An arginine sets the character of this site. It lies in a surface loop of methylmalonyl-CoA epimerase from a candidate division TA06 bacterium, with nonpolar residues close by in the sequence, so a binder here must handle positive charge and greasy surface side by side. The binder is a nanobody, a single antibody domain that reaches its target mainly through three loops, CDR1 to CDR3. All structures and binding effects described here are computed predictions, not experimental results.

Target sequence: MIREMDHIGIAVENIEKAIETYTRLFGVTVDHREELSERSLEVAFLKVGDVMLELICPTSEESIVHKFLENKGEGLHHLCFKTDNVEETVQELKNQSFRLAQMPAKGAHGRIVAFLHPRDCHGVLIELAQEA
Starting nanobody: QVKLEESGGGSVQTGGSLRLTCAASGRTSRIGSMGWFRQAPGKEREFVSGIIIADGFSGYADSVKGRFTISRDNAKNTVDLQMNSLKPEDTAIYYCAALDFPGISDEPDLYDYWGQGTQVTVSS

This is the structural model for those sequences.
């Protein structure tokens, strides 16, 4: 069952510049950073009140985020919502005619994640995340 | 448009190996992921394996994990499926599919392009 928002994902070209911008804008510090080397991504999390921002940045041209940046530029990438059990939640959503653009797989923080296809969500990329 | 062409199907005995290749042509720069589905007689088309073209991230159906390996060659615009330790239940028509999204989906109706299929037969 989908519970609450986990984070808002923002695609950026330079993680250090983006961290400087958002920490100054909101008066916060970086909560957590992680490099996802197998996906050629670096992520940084900033907690702003009850909302987490995830800055995502490619570390090579082979990243899917690199292609996103080439096509659409910097900006909002996805919304992520928490679920207690991603496999049960995706099955329930499939019964409601939502299609998975990415079936459950490992994500950041050792979580299990899945993505709904944007065509079923008015163009918004929705991520579902289960804590380990 | 994108055109997908499978090759490498055939007959093999239980325990044998086959390598399938899918060649993509046309507007291949839009392809985010490619994968393989299979359809046995009297059954629905089911997901086998997929790979994200940009970074090579791959996924597998539980029934083939450890036996099948998917890989891509971006210079040739091909995706290969190496099938080892084949079993009679792997007998099916294998279809290559492509999606204009960089994610691995087990939903056949999301895939934008399909090949004609190649027969794989595994005898006892």
């Amino acid at each position: 069952m989908i519970r609450e928002m986990d984070h808002i994902g923002i695609a950026v070209e330079n993680i250090e510049k983006a961290i400087e911008t958002y920490t100054r804008l909101f008066g916060v510090t970086v909560d957590h950073r992680e490099e996802l080397s197998e996906r050629s991504l670096e992520v940084a999390f900033l907690k702003v009140g009850d909302v987490m921002l995830e800055l995502i940045c490619p570390t090579s041209e082979e990243s899917i985020v690199h292609k996103f940046l080439e096509n659409k530029g910097e900006g909002l990438h996805h919304l992520c919502f928490k679920t207690d059990n991603v496999e049960e939640t995706v099955q329930e959503l499939k019964n409601q005619s939502f299609r998975l653009a990415q079936m459950p797989a490992k994500g950041a923080h050792g979580r299990i994640v899945a993505f709904l296809h944007p065509r079923d969500c008015h163009g918004v990329l929705i991520e579902l995340a289960q804590e380990a | 448009q994108v055109k997908l062409e499978e090759s490498g199907g055939g007959s093999v005995q239980t325990g044998g190996s086959l390598r399938l290749t899918c060649a993509a042509s046309g507007r291949t720069s839009r392809i985010g992921s490619m994968g393989w589905f299979r359809q046995a007689p009297g059954k629905e088309r089911e997901f086998v394996s997929g790979i994200i073209i940009a970074d090579g991230f791959s996924g597998y159906a539980d029934s083939v994990k450890g036996r099948f390996t998917i890989s891509r060659d971006n210079a040739k615009n091909t995706v290969d499926l190496q099938m080892n330790s084949l079993k009679p239940e792997d007998t099916a028509i294998y279809y290559c599919a492509a999606l204009d999204f960089p994610g691995i989906s087990d939903e056949p109706d999301l895939y934008d392009y399909w090949g004609q299929g190649t027969q794989v037969t595994v005898s006892s």

Residues are numbered sequentially along each chain shown, not by an antibody scheme. The arginine is target Arg99, in the loop running from Phe98 to Pro104. In the starting model, the binder's CDR3 covered much of that loop. Its Glu107 formed a salt bridge with target Lys94 and touched Arg99, while Ile104 bonded through its backbone to target Ala101, Gln102 and Met103. From CDR2, the binder's Asp55 paired with target Arg39 and Phe57 lay against Arg39 and Ala105. Each variant below was built on the running best, which at first was this starting design.

The first variant carried L110F, in the binder's CDR3. This substitution was predicted to be severely damaging, and the running best stayed as it was. Leu110 had rested against target Arg99 and His117, with its backbone hydrogen-bonded to Arg119. No reliable placement was computed for Phe110, so its contacts cannot explain the result; the larger aromatic ring may simply have been too big for the spot.

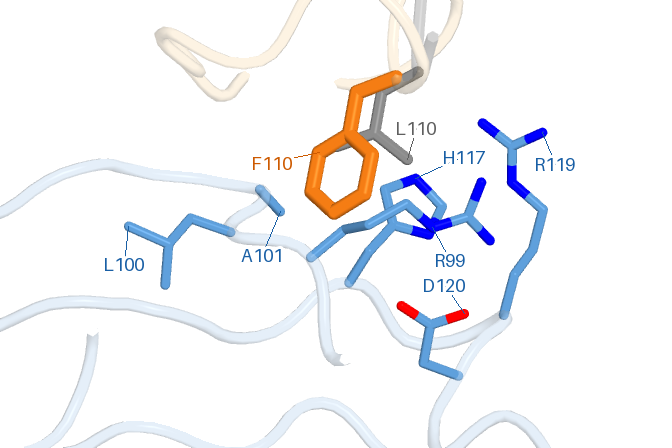
L110F laid onto the earlier design's pose, with the old side chain gray, the new one orange, and target residues including Arg99, Leu100 and His117 blue. In every panel, a dashed line is a polar contact in that particular model; the text goes by what most predictions agree on, which may be fewer bonds.

The next variant paired F57L in CDR2 with S105A in CDR3. Together they were predicted to be damaging, and neither was kept. Phe57 had touched target Arg39 and Ala105; Ser105 had hydrogen-bonded through its side chain to the backbone of Leu100 and lain against Ala101. The model settled on no trustworthy position for either replacement. Alanine cannot make a side-chain hydrogen bond, which may have contributed, but the pair does not show which substitution mattered more.

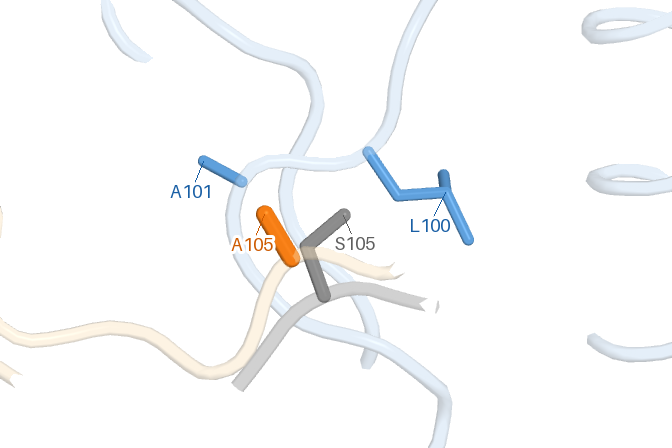
The S105A substitution beside target Leu100 and Ala101.

G103E put a charged side chain at a CDR3 glycine. The predicted effect was severely damaging, so Gly103 remained. It had made only slight contact with target Ala101 and Gln102, and Glu103 could not be placed with confidence. The contacts leave the cause open, though a bulky, charged group may suit this close, partly nonpolar spot poorly.

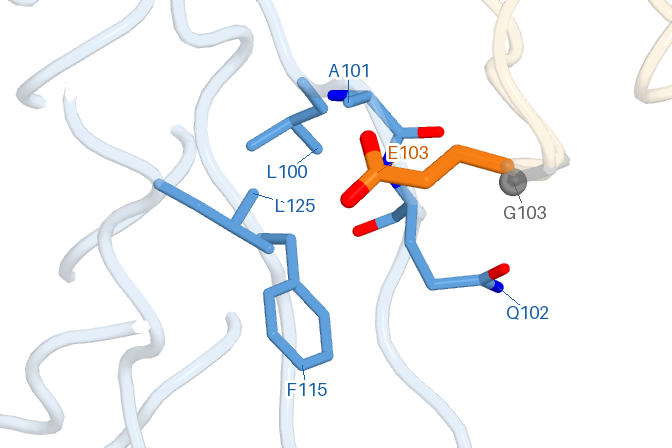
G103E laid onto the earlier design's pose, near target Leu100, Ala101 and Gln102.

D109R reversed a charge in CDR3, and it was predicted to be tolerated, with binding about the same. The running best was left unchanged. Asp109 had only grazed target Arg99, whereas Arg109 lay against it, bringing two positive charges together. The model also lost the binder's Glu107 salt bridge with target Lys94 and Ser105's contact with Ala101. Like charges would be expected to repel, so the extra contact may have offset that cost.

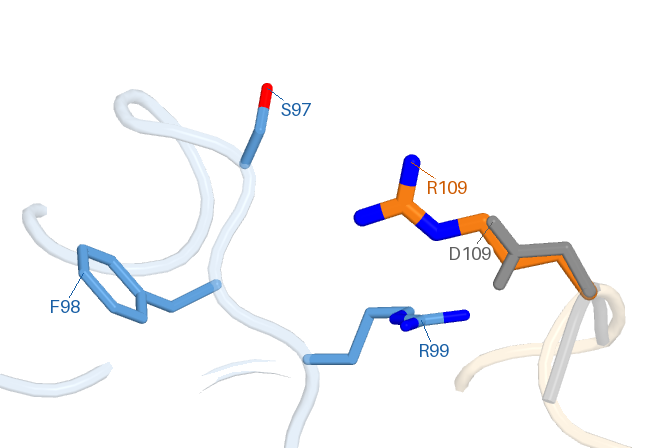
The D109R substitution near target Ser97, Phe98 and Arg99.

Another variant joined S29Q in CDR1 to I104W in CDR3. The combination was predicted to be damaging and was set aside. Residue 29 still hydrogen-bonded through its backbone to target Lys67, and residue 104 kept its backbone bonds to Ala101, Gln102 and Met103. Trp104 even added side-chain contact with Gln102 and Met103. The listed contacts therefore do not explain the loss; tryptophan's bulk may have carried a cost, but the two substitutions were not separated.

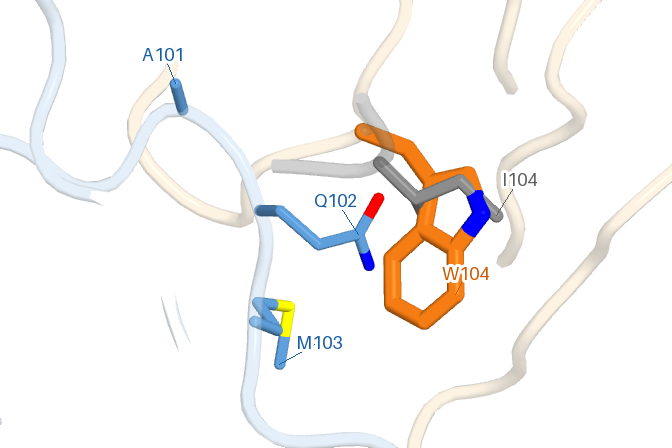
The I104W substitution beside target Ala101, Gln102 and Met103.

E107Q, in CDR3, exchanged a charged side chain for a neutral one of similar size. It was predicted to be advantageous and became part of the running best. Glu107's salt bridge with target Lys94 disappeared, yet Gln107 still touched Lys94 and Arg99, and its side chain hydrogen-bonded to the backbone of Phe98 and Leu100. The neutral amide may suit this polar backbone better than a full negative charge. Two contacts elsewhere were lost, from the binder's Ser29 to target Lys67 and from Ser105 to Ala101.

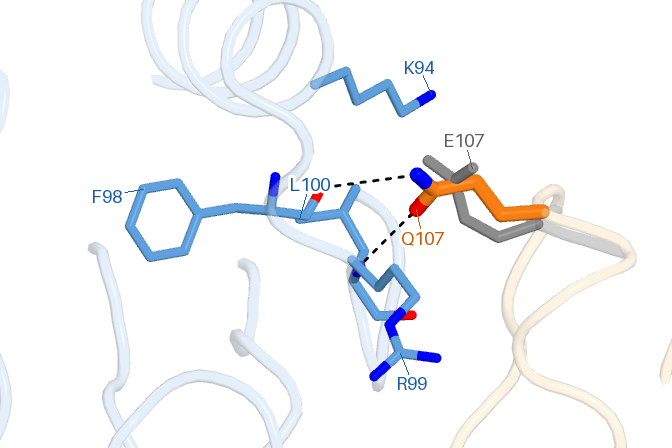
The E107Q substitution near target Lys94, Phe98, Arg99 and Leu100.

With Gln107 in place, I52W was introduced in CDR2. This was predicted to be severely damaging, and Ile52 stayed. Isoleucine had only brushed target Arg39, Ile64 and Gln102, while Trp52 made fuller contact with Ile64 and a hydrogen bond to Gln102. Elsewhere, the binder's Asp55 lost its backbone bond to target Glu62, and Gln107 lost its bond to the backbone of Phe98. The large side chain may have gained its own contacts by disturbing its neighbors'.

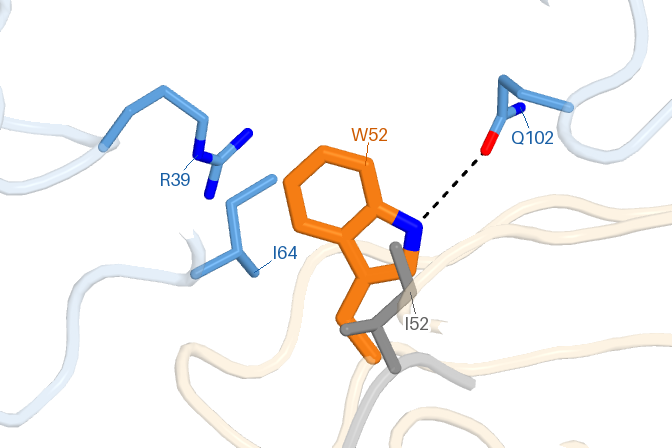
The I52W substitution beside target Arg39, Ile64 and Gln102.

P102L replaced a CDR3 proline with a more flexible nonpolar residue. The model again predicted a severely damaging effect, so Pro102 was retained. Pro102 had rested on target Ile64, and Leu102 touched both Ile64 and Lys67. That gain came with losses elsewhere: the binder's Phe101 left target His117, Gln107 lost its bond to Phe98's backbone, and Asp112 lost its salt bridge with Arg119. Proline's rigidity may help hold this loop in shape.

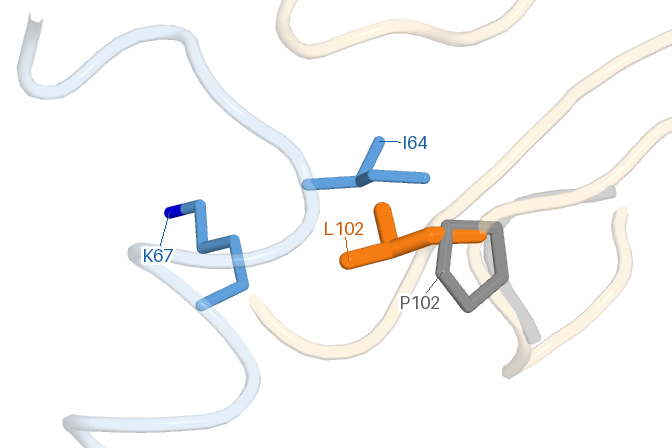
The P102L substitution near target Ile64 and Lys67.

At another CDR2 position, D55W removed an acidic side chain. It was predicted to be severely damaging and was not carried forward. Asp55 had formed a salt bridge with target Arg39 and a backbone-to-backbone hydrogen bond with Glu62. Trp55 had no dependable modelled position, but it is uncharged and cannot replace the salt bridge, which is a likely part of the loss.

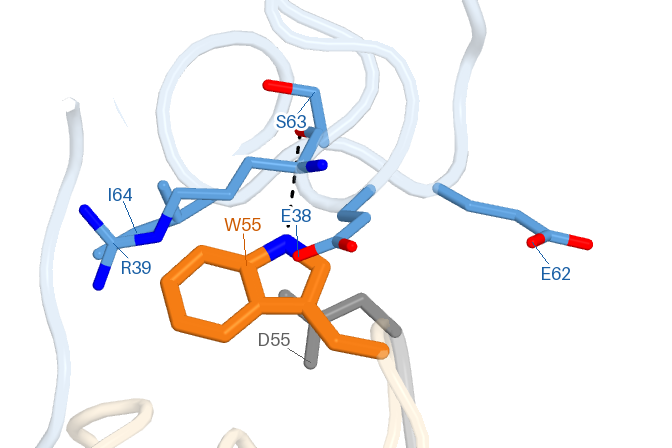
The D55W substitution near target Arg39, Glu62 and Ile64.

I52Q returned to the CDR2 isoleucine, this time with a polar side chain. The substitution was predicted to be damaging, though less so than I52W, and the running best did not change. Gln52 lay against target Ile64, a firmer contact than Ile52 had made. Contact alone therefore does not account for the result; a polar group facing a nonpolar isoleucine may be a poor match.

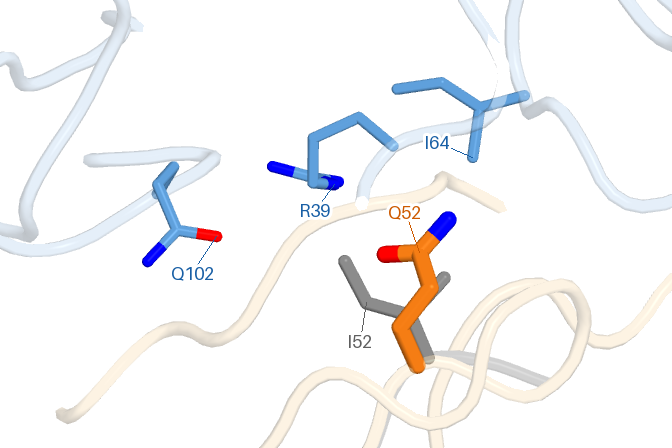
The I52Q substitution beside target Arg39, Ile64 and Gln102.

L110S put a small polar residue at the CDR3 position where phenylalanine had been tried. It was predicted to be advantageous and joined Gln107 in the running best. Leu110's contacts with target Arg99 and His117 gave way to a side-chain hydrogen bond to Leu100's backbone and a bond from residue 110's own backbone to His117. Nearby, the binder's Ser105 gained contact with Leu100 and Asp109 a backbone bond to Arg99, while Phe101 lost contact with His117. A small, polar side chain may fit here where a large ring does not.

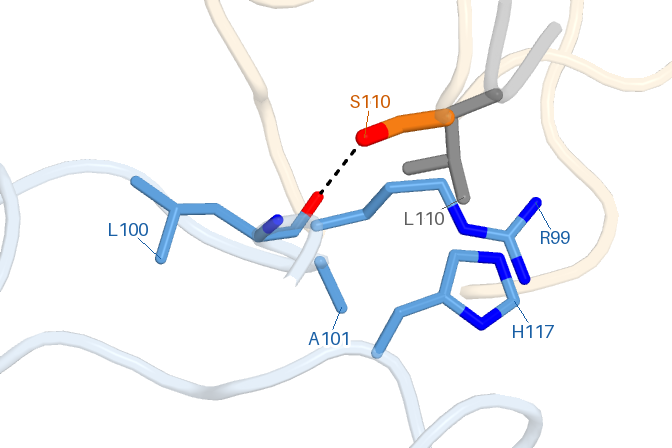
The L110S substitution near target Arg99, Leu100, Ala101 and His117.

A54W in CDR2 was then combined with I104H in CDR3. The pair was predicted to be severely damaging, and both were dropped. Trp54 touched target Ile64, as Ala54 had, and added Lys67. His104 kept its backbone bonds to Gln102 and Met103 but lost the one to Ala101. The binder's Phe101 gained contact with target Phe115, while Asp55 lost its backbone bond to Glu62. Added bulk at position 54 may have disturbed the loop, but the pair does not isolate a cause.

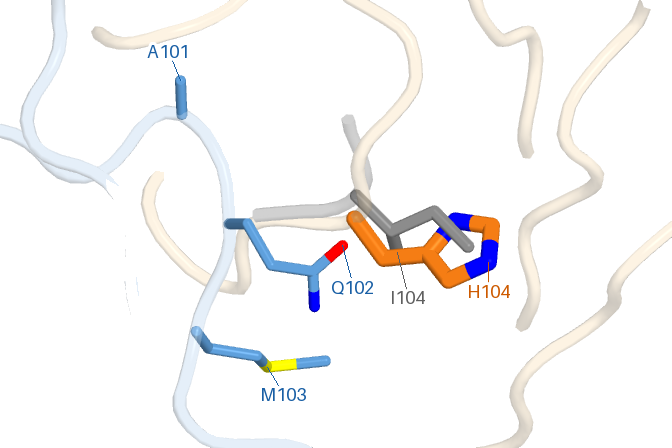
The I104H substitution beside target Ala101, Gln102 and Met103.

Next came G59N in CDR2 together with I104V in CDR3. This pair was predicted to be advantageous, and both substitutions entered the running best. Gly59 had made no lasting contact with the target, whereas Asn59 hydrogen-bonded to target Gln102 and touched Met103. Val104, slightly smaller than isoleucine, kept every backbone bond to Ala101, Gln102 and Met103. The new polar contact is a plausible source of the gain, but the credit cannot be divided between the two.

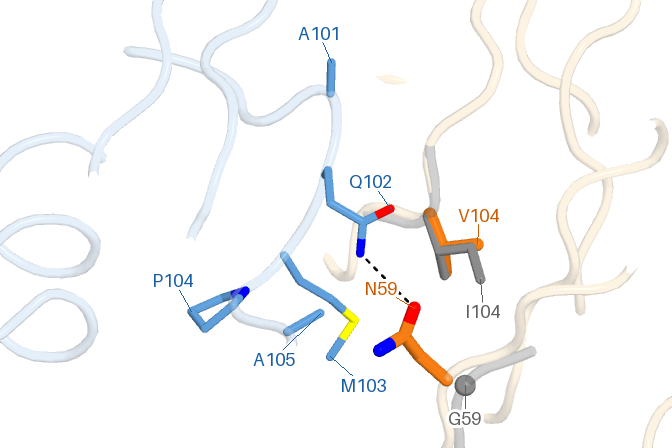
The I104V and G59N substitutions near target Ala101, Gln102, Met103 and Ala105.

S110H tested a larger polar side chain at position 110. It was predicted to be severely damaging, so Ser110 stayed. His110 kept the side-chain bond to Leu100's backbone and also touched target Arg99 and Leu100. Yet the binder's Gln107 lost its contact with Arg99 and its bond to Phe98's backbone, and Asp109 lost its backbone bond to Arg99. The ring's size may have pushed these neighbors out of place.

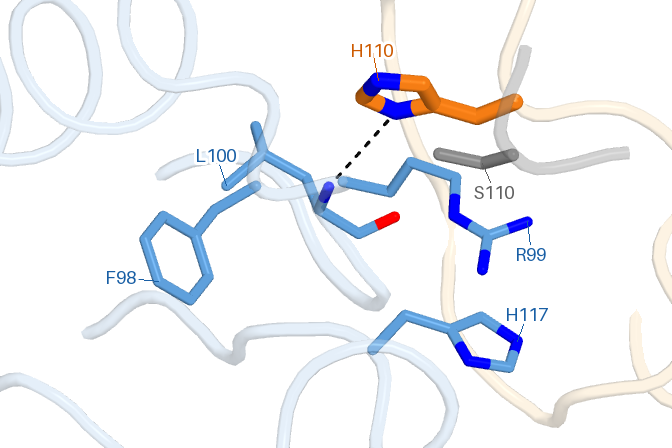
The S110H substitution near target Phe98, Arg99, Leu100 and His117.

F57D replaced the CDR2 phenylalanine with an acidic residue. The predicted effect was damaging, and Phe57 was kept. Phe57 had rested on target Arg39 and Ala105; Asp57 held no lasting contact, despite the arginine nearby. The binder's Gln107 also lost its bond to Phe98's backbone. Losing the broad nonpolar surface probably mattered more than any attraction between charges.

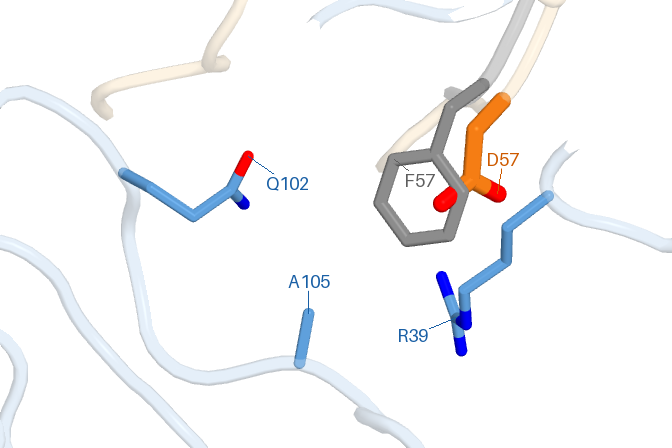
The F57D substitution near target Arg39, Gln102 and Ala105.

The overall best design therefore carried E107Q, L110S, G59N and I104V, and was predicted to bind far better than the starting nanobody.

Final nanobody: QVKLEESGGGSVQTGGSLRLTCAASGRTSRIGSMGWFRQAPGKEREFVSGIIIADGFSNYADSVKGRFTISRDNAKNTVDLQMNSLKPEDTAIYYCAALDFPGVSDQPDSYDYWGQGTQVTVSS

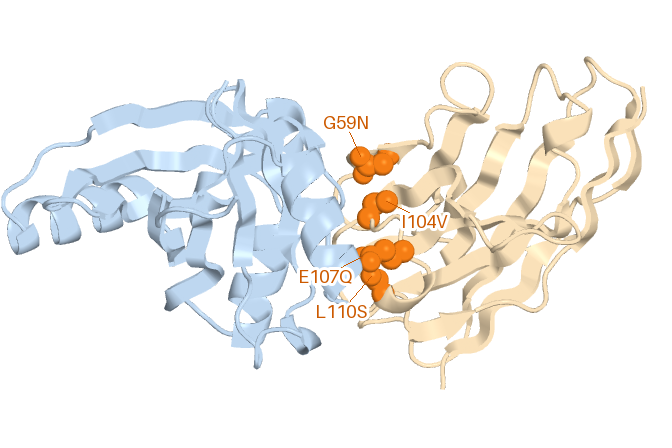
The whole final complex, with the target pale blue, the binder pale orange, and the side chains that differ from the start shown as orange spheres.

The predictions favor a binder that meets the target's Phe98 to Met103 loop mostly with hydrogen bonds and small, well-fitted side chains. At binder position 107, neutral glutamine was favored over glutamate. Position 110 favored small, polar serine; phenylalanine and histidine, both larger rings, were predicted to be severely damaging. Position 104 works largely through its backbone, and valine preserved those bonds. Tryptophan and histidine there appeared only in losing pairs, so the case against them is suggestive. Asparagine at 59 looks useful, but it was tested only alongside valine.

In CDR2, the predictions favor aspartate at 55 to pair with target Arg39, phenylalanine at 57 to cover Arg39 and Ala105, and isoleucine at 52. In CDR3, they favor proline at 102 and glycine at 103. Position 109 was more forgiving, since arginine was tolerated. Serine at 105 bonds to the loop's backbone, but its importance was never isolated.

What to avoid is bulk or charge added merely to gain contact. Several variants touched more of the target at the changed position and were still predicted to bind worse, often as neighboring contacts disappeared. A substitution here is best judged by what the whole interface keeps, not only by what the new side chain reaches.